The target is the PUA domain of glutamate 5-kinase from Thermobifida fusca. Its binding site combines a hydrophobic patch, formed by strands and a neighboring loop, with helices that carry several charged side chains. The binder is a nanobody of 125 residues.

Target sequence: RGSVFLDPGAVHAVVTEKASLLPAGVIKVEGDFNAGDPVDLRDENGVLVARGLVNYDSAEIPDLMGRSTRWLARELGAE

Starting nanobody: EVQLVESGGGLVQPGGSLRLSCAASGFSISDADMSWVRQAPGKGLEWIGRITVFGKTYYNPSLKSLVTISRDNSKNTLYLQMNSLRAEDTATYYCAKTNALIRLGPSELAGIDYWGQGTTVTVSS

The predicted pose of the binder on its target:
């Protein structure tokens, strides 16, 4: 029902490392979905790279992205 | 270092109520998704529910009417209120922390990075 678009670092983490996705790696979301729904994970060009189950409603993700840079620093070792 | 310490377990009569606590240290619970999970003797882990960074709660549908998850950010403490307890609710109850926005498997337990030691609840007359 929805798509979550990922920056290249997040794509690498999901595809290569099988890591759970952090909010800081999200470029944008499309579609309306609720927590627990399956979503498509796409690269910045819209190419499907994986599927997962989202833990937040689509409407909450922009606010989550703005507050959670600690997750990226901790989980990916980036930044 | 992240630590999660559960308390409040014990013996309770059928039909009774109990509130479990989980004291967190090394991080702010307002910055993480927190979950409660239980394991009955000889059984696998059963996800109870979670509370998001925004305070919204999600529950295992089979337990939804019996449990309430809450938190007190000023005390850095997560709570599980259980009501109408039955013998089948006898289990070790764990507090758990996750940072995942999306889990790559079907398990509600995917993405949990820290677990408490557990507190045991026994429902018996």
């Amino acid at each position: 029902r929805g798509s979550v678009f990922l920056d290249p670092g997040a794509v690498h983490a999901v595809v290569t490392e099988k890591a759970s996705l952090l909010p800081a790696g999200v470029i944008k979301v499309e579609g309306d979905f609720n927590a627990g729904d399956p979503v498509d994970l796409r690269d910045e060009n819209g190419v499907l790279v994986a599927r997962g189950l989202v833990n937040y409603d689509s409407a909450e993700i922009p606010d989550l992205m703005g507050r959670s840079t600690r997750w990226l620093a901790r989980e990916l070792g980036a930044e | 270092e992240v630590q999660l310490v559960e308390s409040g377990g014990g013996l309770v009569q059928p039909g009774g109520s109990l509130r479990l606590s989980c004291a967190a240290s090394g991080f702010s619970i307002s910055d993480a998704d927190m979950s409660w999970v239980r394991q009955a003797p000889g059984k696998g882990l059963e996800w109870i529910g979670r509370i998001t960074v925004f305070g919204k709660t999600y529950y295992n549908p089979s337990l939804k009417s019996l449990v309430t998850i809450s938190r007190d950010n000023s005390k850095n403490t997560l709570y599980l209120q259980m009501n109408s307890l039955r013998a089948e609710d006898t289990a070790t109850y764990y507090c758990a922390k996750t940072n995942a926005l999306i889990r790559l498997g079907p398990s509600e337990l995917a993405g949990i990075d820290y677990w408490g030691q557990g507190t045991t609840v026994t429902v018996s007359s």

All structures and binding effects described here are computed rather than measured. Residues are numbered sequentially along each chain, not by an antibody scheme.

In the starting model, the nanobody's CDR3 loop lays residues 100 to 104 across the patch, making backbone hydrogen bonds to target L21, L53 and N55. CDR1 and CDR2 gather around target Y56 and the helices. Each variant is made from, and compared with, the current lead, initially this starting design.

Would the S28T variant hurt the binder's grip on the target?

No, predicted binding holds steady. Neither serine nor the slightly bulkier threonine makes a lasting target contact from this CDR1 position. The starting design remains the current lead.

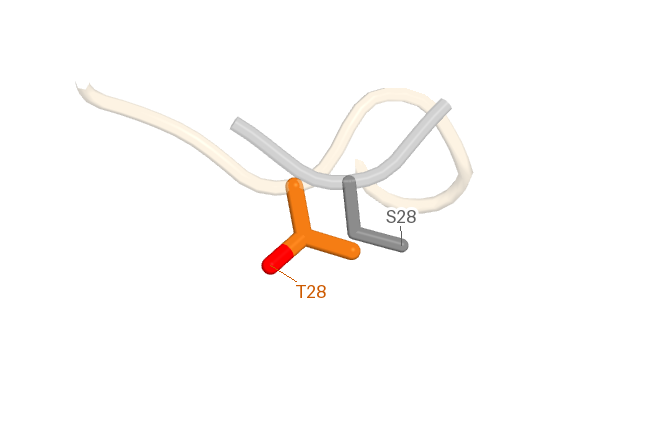
S28T, with the old side chain gray and the new one orange; target residues, blue in close-ups, are too distant to appear here. Throughout, dashed lines are the polar contacts of just the one model drawn; the text counts only contacts that most of the models share.

Would I102F strengthen how the binder grips the target?

No, modelled binding stays roughly where it was, and the change is not kept. In CDR3, I102 nestles against target V4, L21, L41, G52 and V54 and shares a backbone hydrogen bond with L21. Phenylalanine touches target V14, L21 and L41 but lacks that bond, and contacts elsewhere are both gained and lost. The patch seems to accept a larger hydrophobic group without rewarding it.

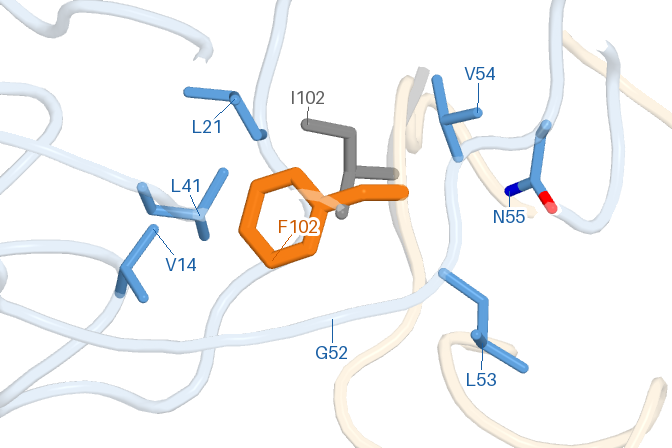
I102F among target V14, L21, L41 and G52 to N55.

Is T52V something I'd regret ordering, binding-wise?

Probably; predicted binding gets worse. T52 in CDR2 rests against target Y56, and the variant cannot be placed reliably on the target. Valine has nearly the same shape but no hydroxyl, so that polar group may matter, although no hydrogen bond from it to the target is seen.

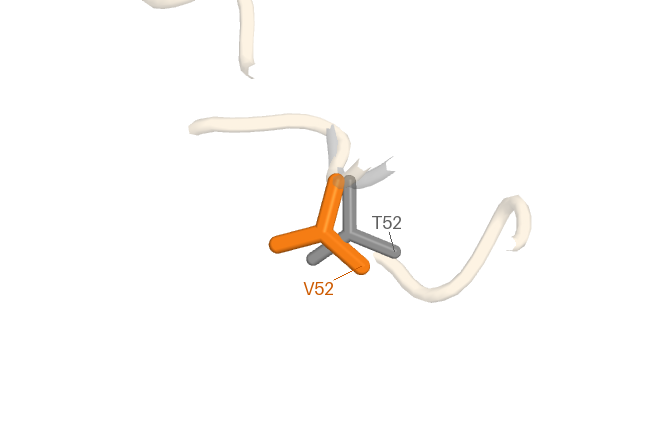
T52V, with the old binder laid onto the new pose and no target residue near enough to draw.

Would you expect V53W with L101T to loosen this binder's hold?

Yes, it is predicted to loosen. V53 in CDR2 touches target Y56 and hydrogen-bonds to it through the backbone, while L101 in CDR3 lies against target P23, Y56 and I61. No dependable bound arrangement emerges. Tryptophan may crowd its neighbors, or threonine may cover too little hydrophobic surface, but the two effects cannot be separated.

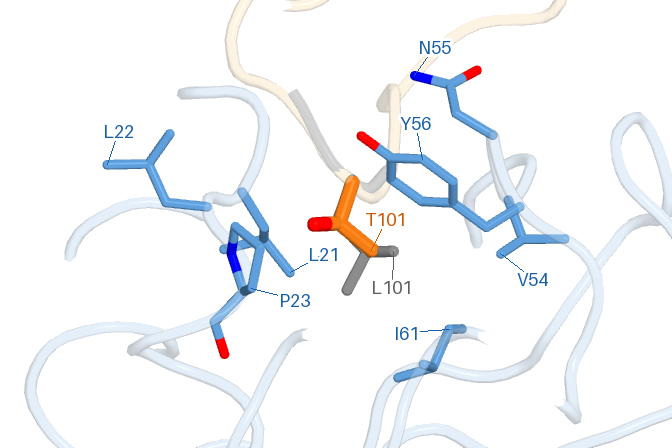
L101T beside target L21 to P23, V54 to Y56, and I61.

Does S28T with G105T improve binding, or is it a liability?

It slightly improves predicted binding, and both changes enter the current lead. Binder position 28 still has no lasting target contact, and position 105 in CDR3 only grazes target L53, before and after. The contacts do not explain the gain. Since S28T alone is neutral, one possibility is that replacing the flexible glycine steadies the loop.

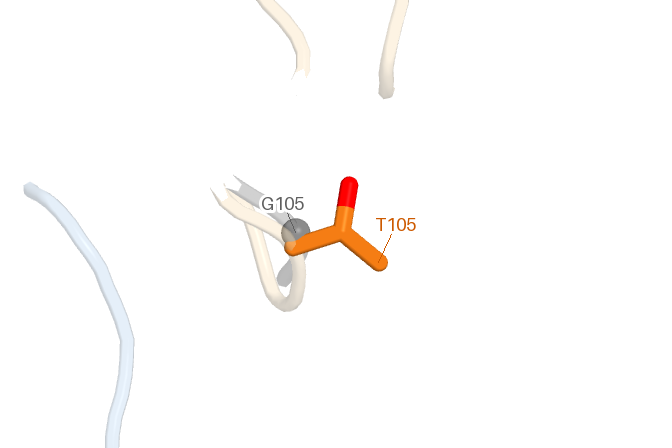
G105T, with no target residue close enough to show.

Should I expect R103Y to leave binding intact, or change it?

Expect it to change for the worse. R103 in CDR3 pairs its backbone with target L53, leans on that residue and hydrogen-bonds to target N55. The variant's placement is uncertain. A rigid aromatic ring may be unable to reproduce arginine's flexible reach and polar contact.

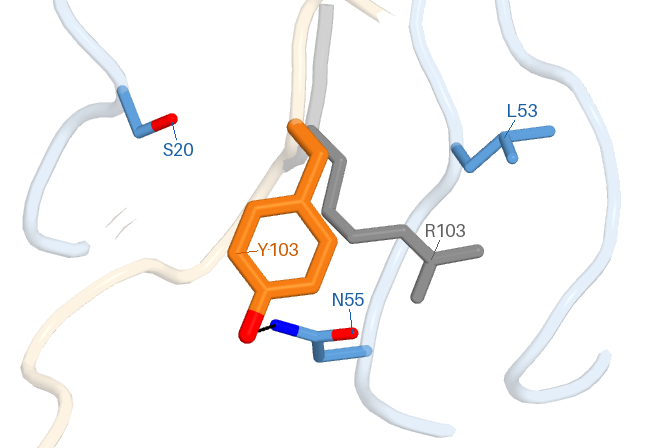
R103Y near target S20, L53 and N55.

Would the R103L variant hurt the binder's grip?

Yes, it is predicted to weaken binding, so R103 stays. Leucine preserves the backbone bond to target L53 but loses the packing there and the hydrogen bond to target N55. A new contact between binder D31 and target W71 apparently does not compensate. Together with the tyrosine result, this suggests that arginine's side chain contributes beyond the backbone pairing.

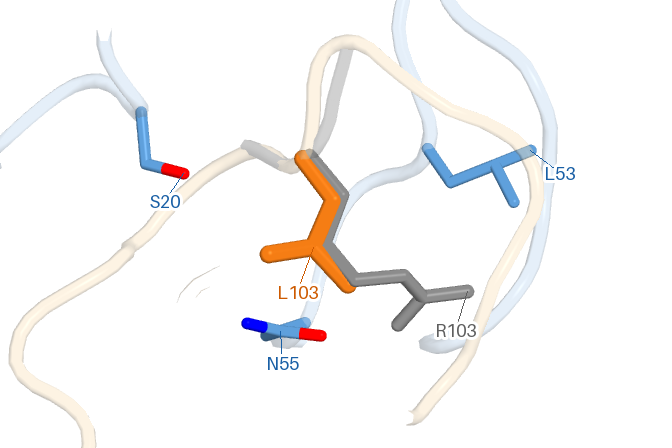
R103L near target S20, L53 and N55.

Would T105D strengthen the grip on the target?

No, computed binding stays about the same, and the current lead keeps T105. Aspartate gives up the faint touch on target L53, while binder D31 picks up target W71. This CDR3 position seems peripheral enough to tolerate a charge.

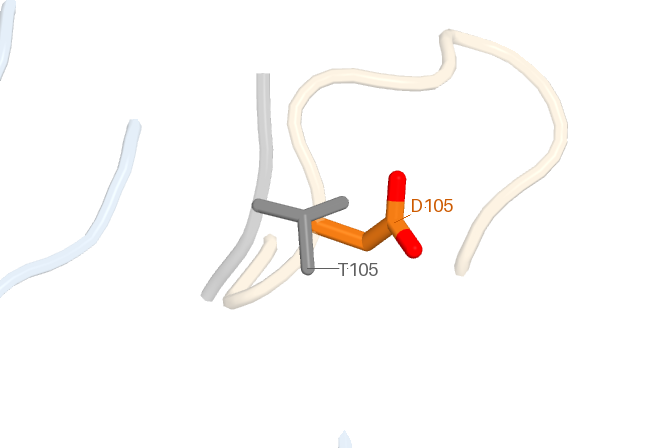
T105D, with no target residue within drawing range.

Is D33V with R103Y something I'd regret ordering?

Probably; predicted binding gets far worse, and no trustworthy complex forms in the model. D33 in CDR1 touches and hydrogen-bonds to target Y56, a bond valine's side chain cannot make. The arginine that meets target L53 and N55 also goes. The drop exceeds that of R103Y alone, suggesting that D33V adds its own cost.

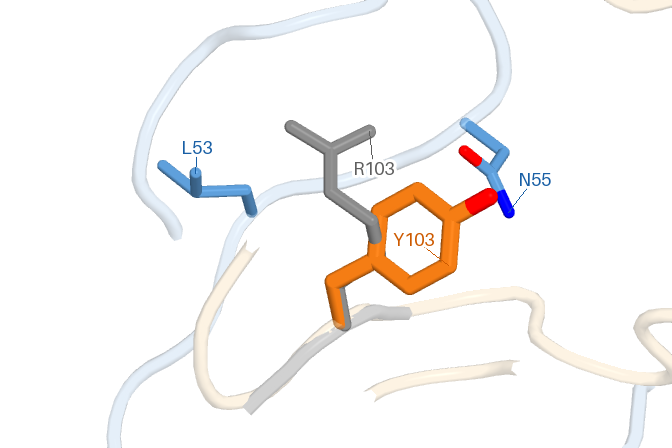
R103Y beside target L53 and N55.

Would you expect R50S with I102Q to loosen the hold?

Yes, the predicted hold loosens greatly, with no reliable placement. R50 in CDR2 lies against target N55 and hydrogen-bonds to its backbone, probably beyond serine's reach. Glutamine puts a polar amide where binder I102 meets the nonpolar target residues V4, L41, G52 and V54. Either change, or both, could be responsible.

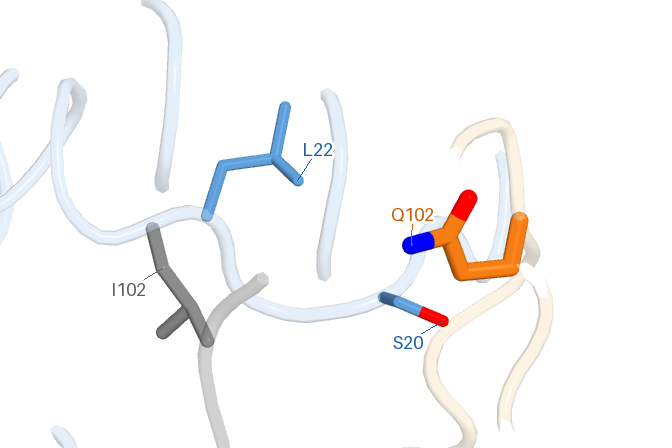
I102Q with target S20 and L22, the old binder laid onto the new pose.

Does R50Q improve binding, or is it a liability?

It is a predicted liability, and R50 stays. The model cannot settle how this variant sits. Glutamine can donate hydrogen bonds but is shorter than arginine and uncharged, so it may engage the backbone of target N55 less well.

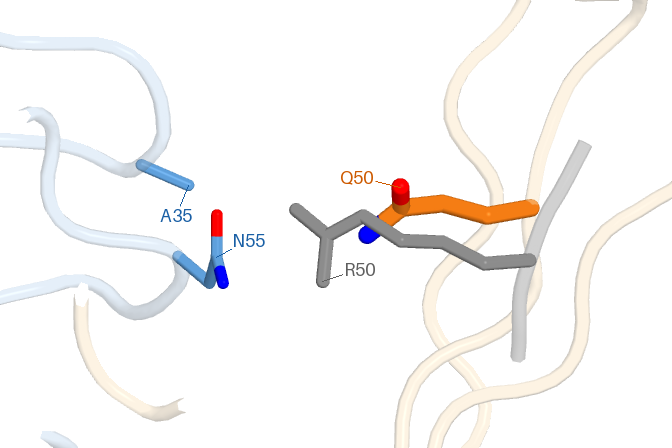
R50Q near target A35 and N55.

Should I expect G111I to leave binding intact, or change it?

The prediction is a change for the worse. G111 in CDR3 has no lasting target contact, whereas isoleucine reaches target S20. Binder D31, V53 and Y114 also gain contacts with target R70, R67 and E75, respectively. These additions do not explain the decline; perhaps the loop needs glycine's small size or backbone freedom.

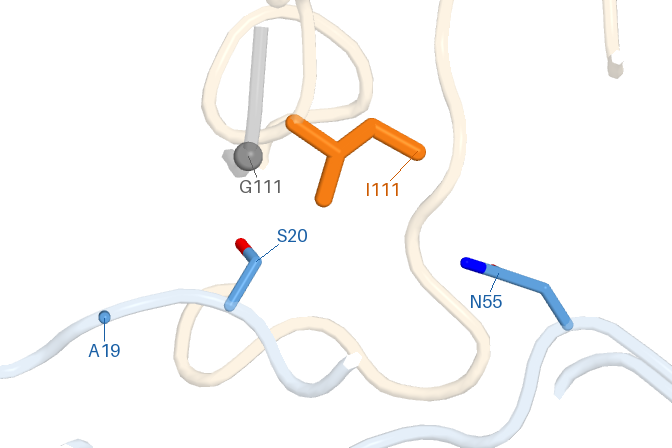
G111I with target A19, S20 and N55.

Would the I102V variant hurt the binder's grip?

No, it improves predicted binding and joins the current lead. Valine, one carbon smaller, gives up target V4 but keeps L41, G52 and V54 and adds L21, V39 and L53. It also makes the backbone hydrogen bond to target L21, seen at the start but absent from its immediate parent, and binder L101 gains contact with that same leucine. The smaller side chain may let the loop seat more snugly.

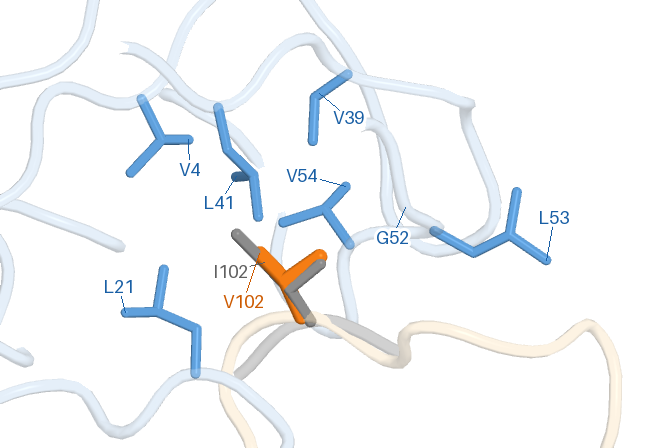
I102V among target V4, L21, V39, L41 and G52 to V54.

Would S30E with D33V strengthen the grip?

No, it sharply weakens the predicted grip and leaves the bound arrangement unclear. S30 in CDR1 bonds to target R67 through its backbone, which glutamate could in principle still do. Valine removes the side chain that hydrogen-bonds to target Y56. Both variants containing D33V fare very poorly, which casts suspicion on it, though neither tests it alone.

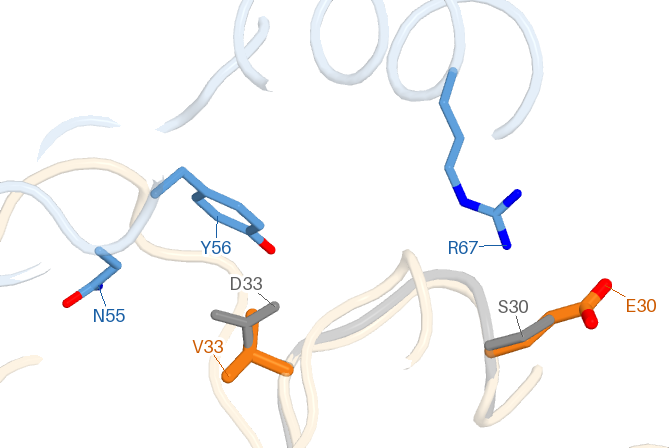
D33V and S30E with target N55, Y56 and R67.

Is T98S something I'd regret ordering?

No, it improves predicted binding and is carried into the current lead. Neither residue at this CDR3 position has a lasting target contact. Elsewhere, binder V53 loses its packing against target Y56, and binder V102 loses target L53, so the contacts do not account for the gain. Removing a methyl group might ease the loop's own fold.

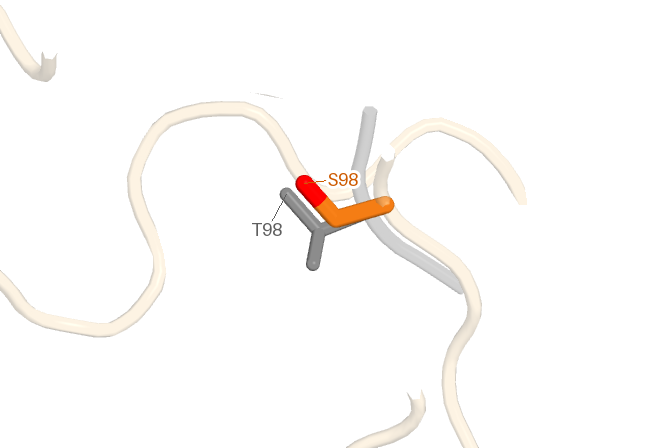
T98S, with no target residue near enough to appear.

Would you expect Y58H to loosen the hold?

No, the modelled hold is essentially unchanged, and Y58 stays. This CDR2 tyrosine rests on target A35, which the smaller histidine only brushes. Meanwhile binder K56 trades its salt bridge with target D57 for one with target E60. This edge of the interface seems able to rearrange at little cost.

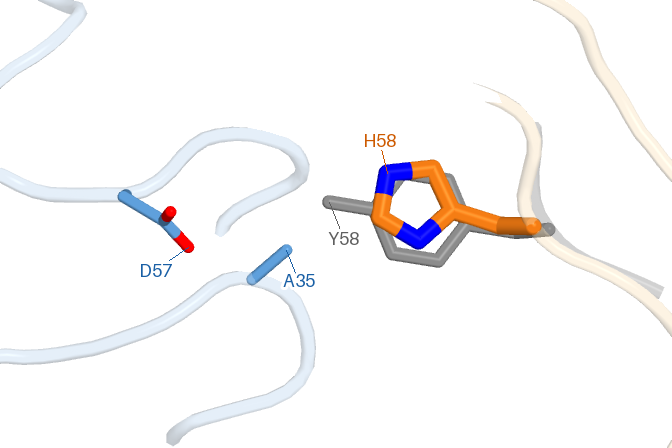
Y58H beside target A35 and D57.

Does T52L with L101Y improve binding, or is it a liability?

It is a large predicted liability. Binder L52 still meets target Y56. Binder Y101 keeps the backbone bonds to target L21 and N55 and reaches V26, L64 and M65, but stops packing against L21, V54 and Y56. Binder R50 also loses target N55, and binder F54 loses target Y56. The added bulk may displace these central contacts, though neither change can be blamed alone.

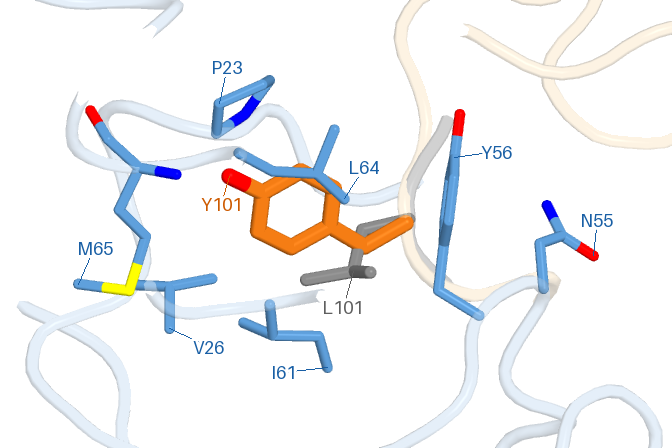
L101Y among target P23, V26, N55, Y56, I61, L64 and M65.

Should I expect N99L to leave binding intact, or change it?

Expect binding to stay intact. N99 in CDR3 only skims target L22 and P23, while leucine settles against target W71, as does binder D31. Binder V53 shifts its packing from target R67 to Y56. Leucine suits an aromatic neighbor, but the extra contact brings no clear predicted benefit, and the change is not kept.

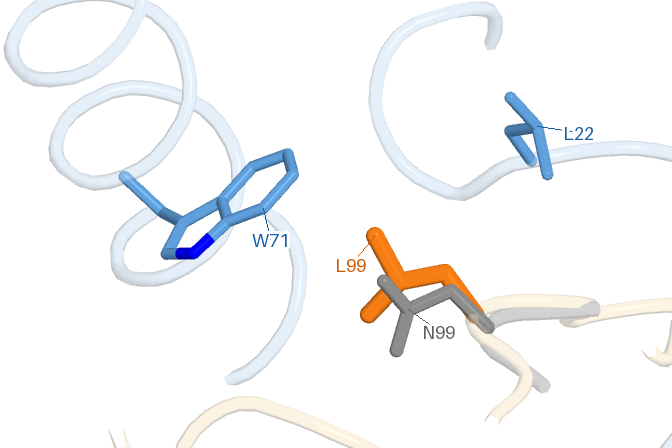
N99L with target L22 and W71.

Which design comes out best overall?

It is the one carrying S28T, T98S, I102V and G105T. It is predicted to bind far better than the starting nanobody, with moderate confidence in the modelled interface.

Final sequence: EVQLVESGGGLVQPGGSLRLSCAASGFTISDADMSWVRQAPGKGLEWIGRITVFGKTYYNPSLKSLVTISRDNSKNTLYLQMNSLRAEDTATYYCAKSNALVRLTPSELAGIDYWGQGTTVTVSS

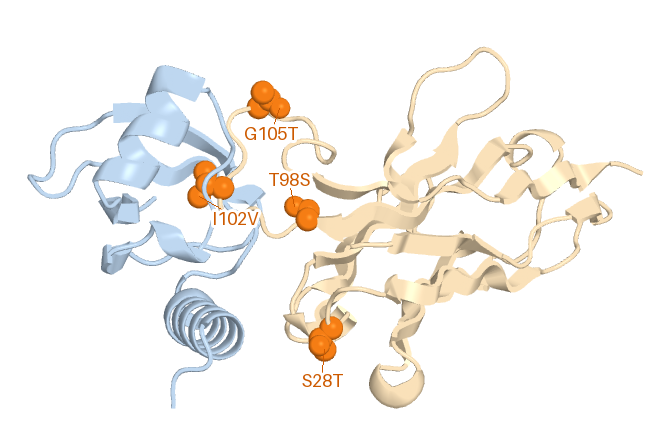
The final complex, with the target pale blue, the binder pale orange and the side chains that differ from the start as orange spheres.

What does this target want from a binder?

The predictions favor a CDR3 whose backbone pairs with target L21, L53 and N55 while hydrophobic side chains cover the surrounding surface. On the binder, that means leucine at 101, a compact valine at 102 and a long, hydrogen-bonding arginine at 103. Binder L104 covers target V14, K18 and A19, though its importance is untested. They also favor keeping binder R50 against target N55, and surrounding target Y56 with the binder's polar D33, small T52, hydrophobic V53 and aromatic F54. The evidence is most direct for binder positions 50, 52, 102 and 103, each changed alone.

Away from the main contacts, the models prefer serine at binder position 98 and glycine at 111, and they tolerate the substitutions tried at 28, 58, 99 and 105. They argue against replacing either interface arginine or removing the hydroxyl at 52. Less directly, paired changes warn against losing D33, making 102 polar or adding bulk around target Y56. Small adjustments within CDR3 fare best, and extra contacts alone are a poor guide to predicted binding.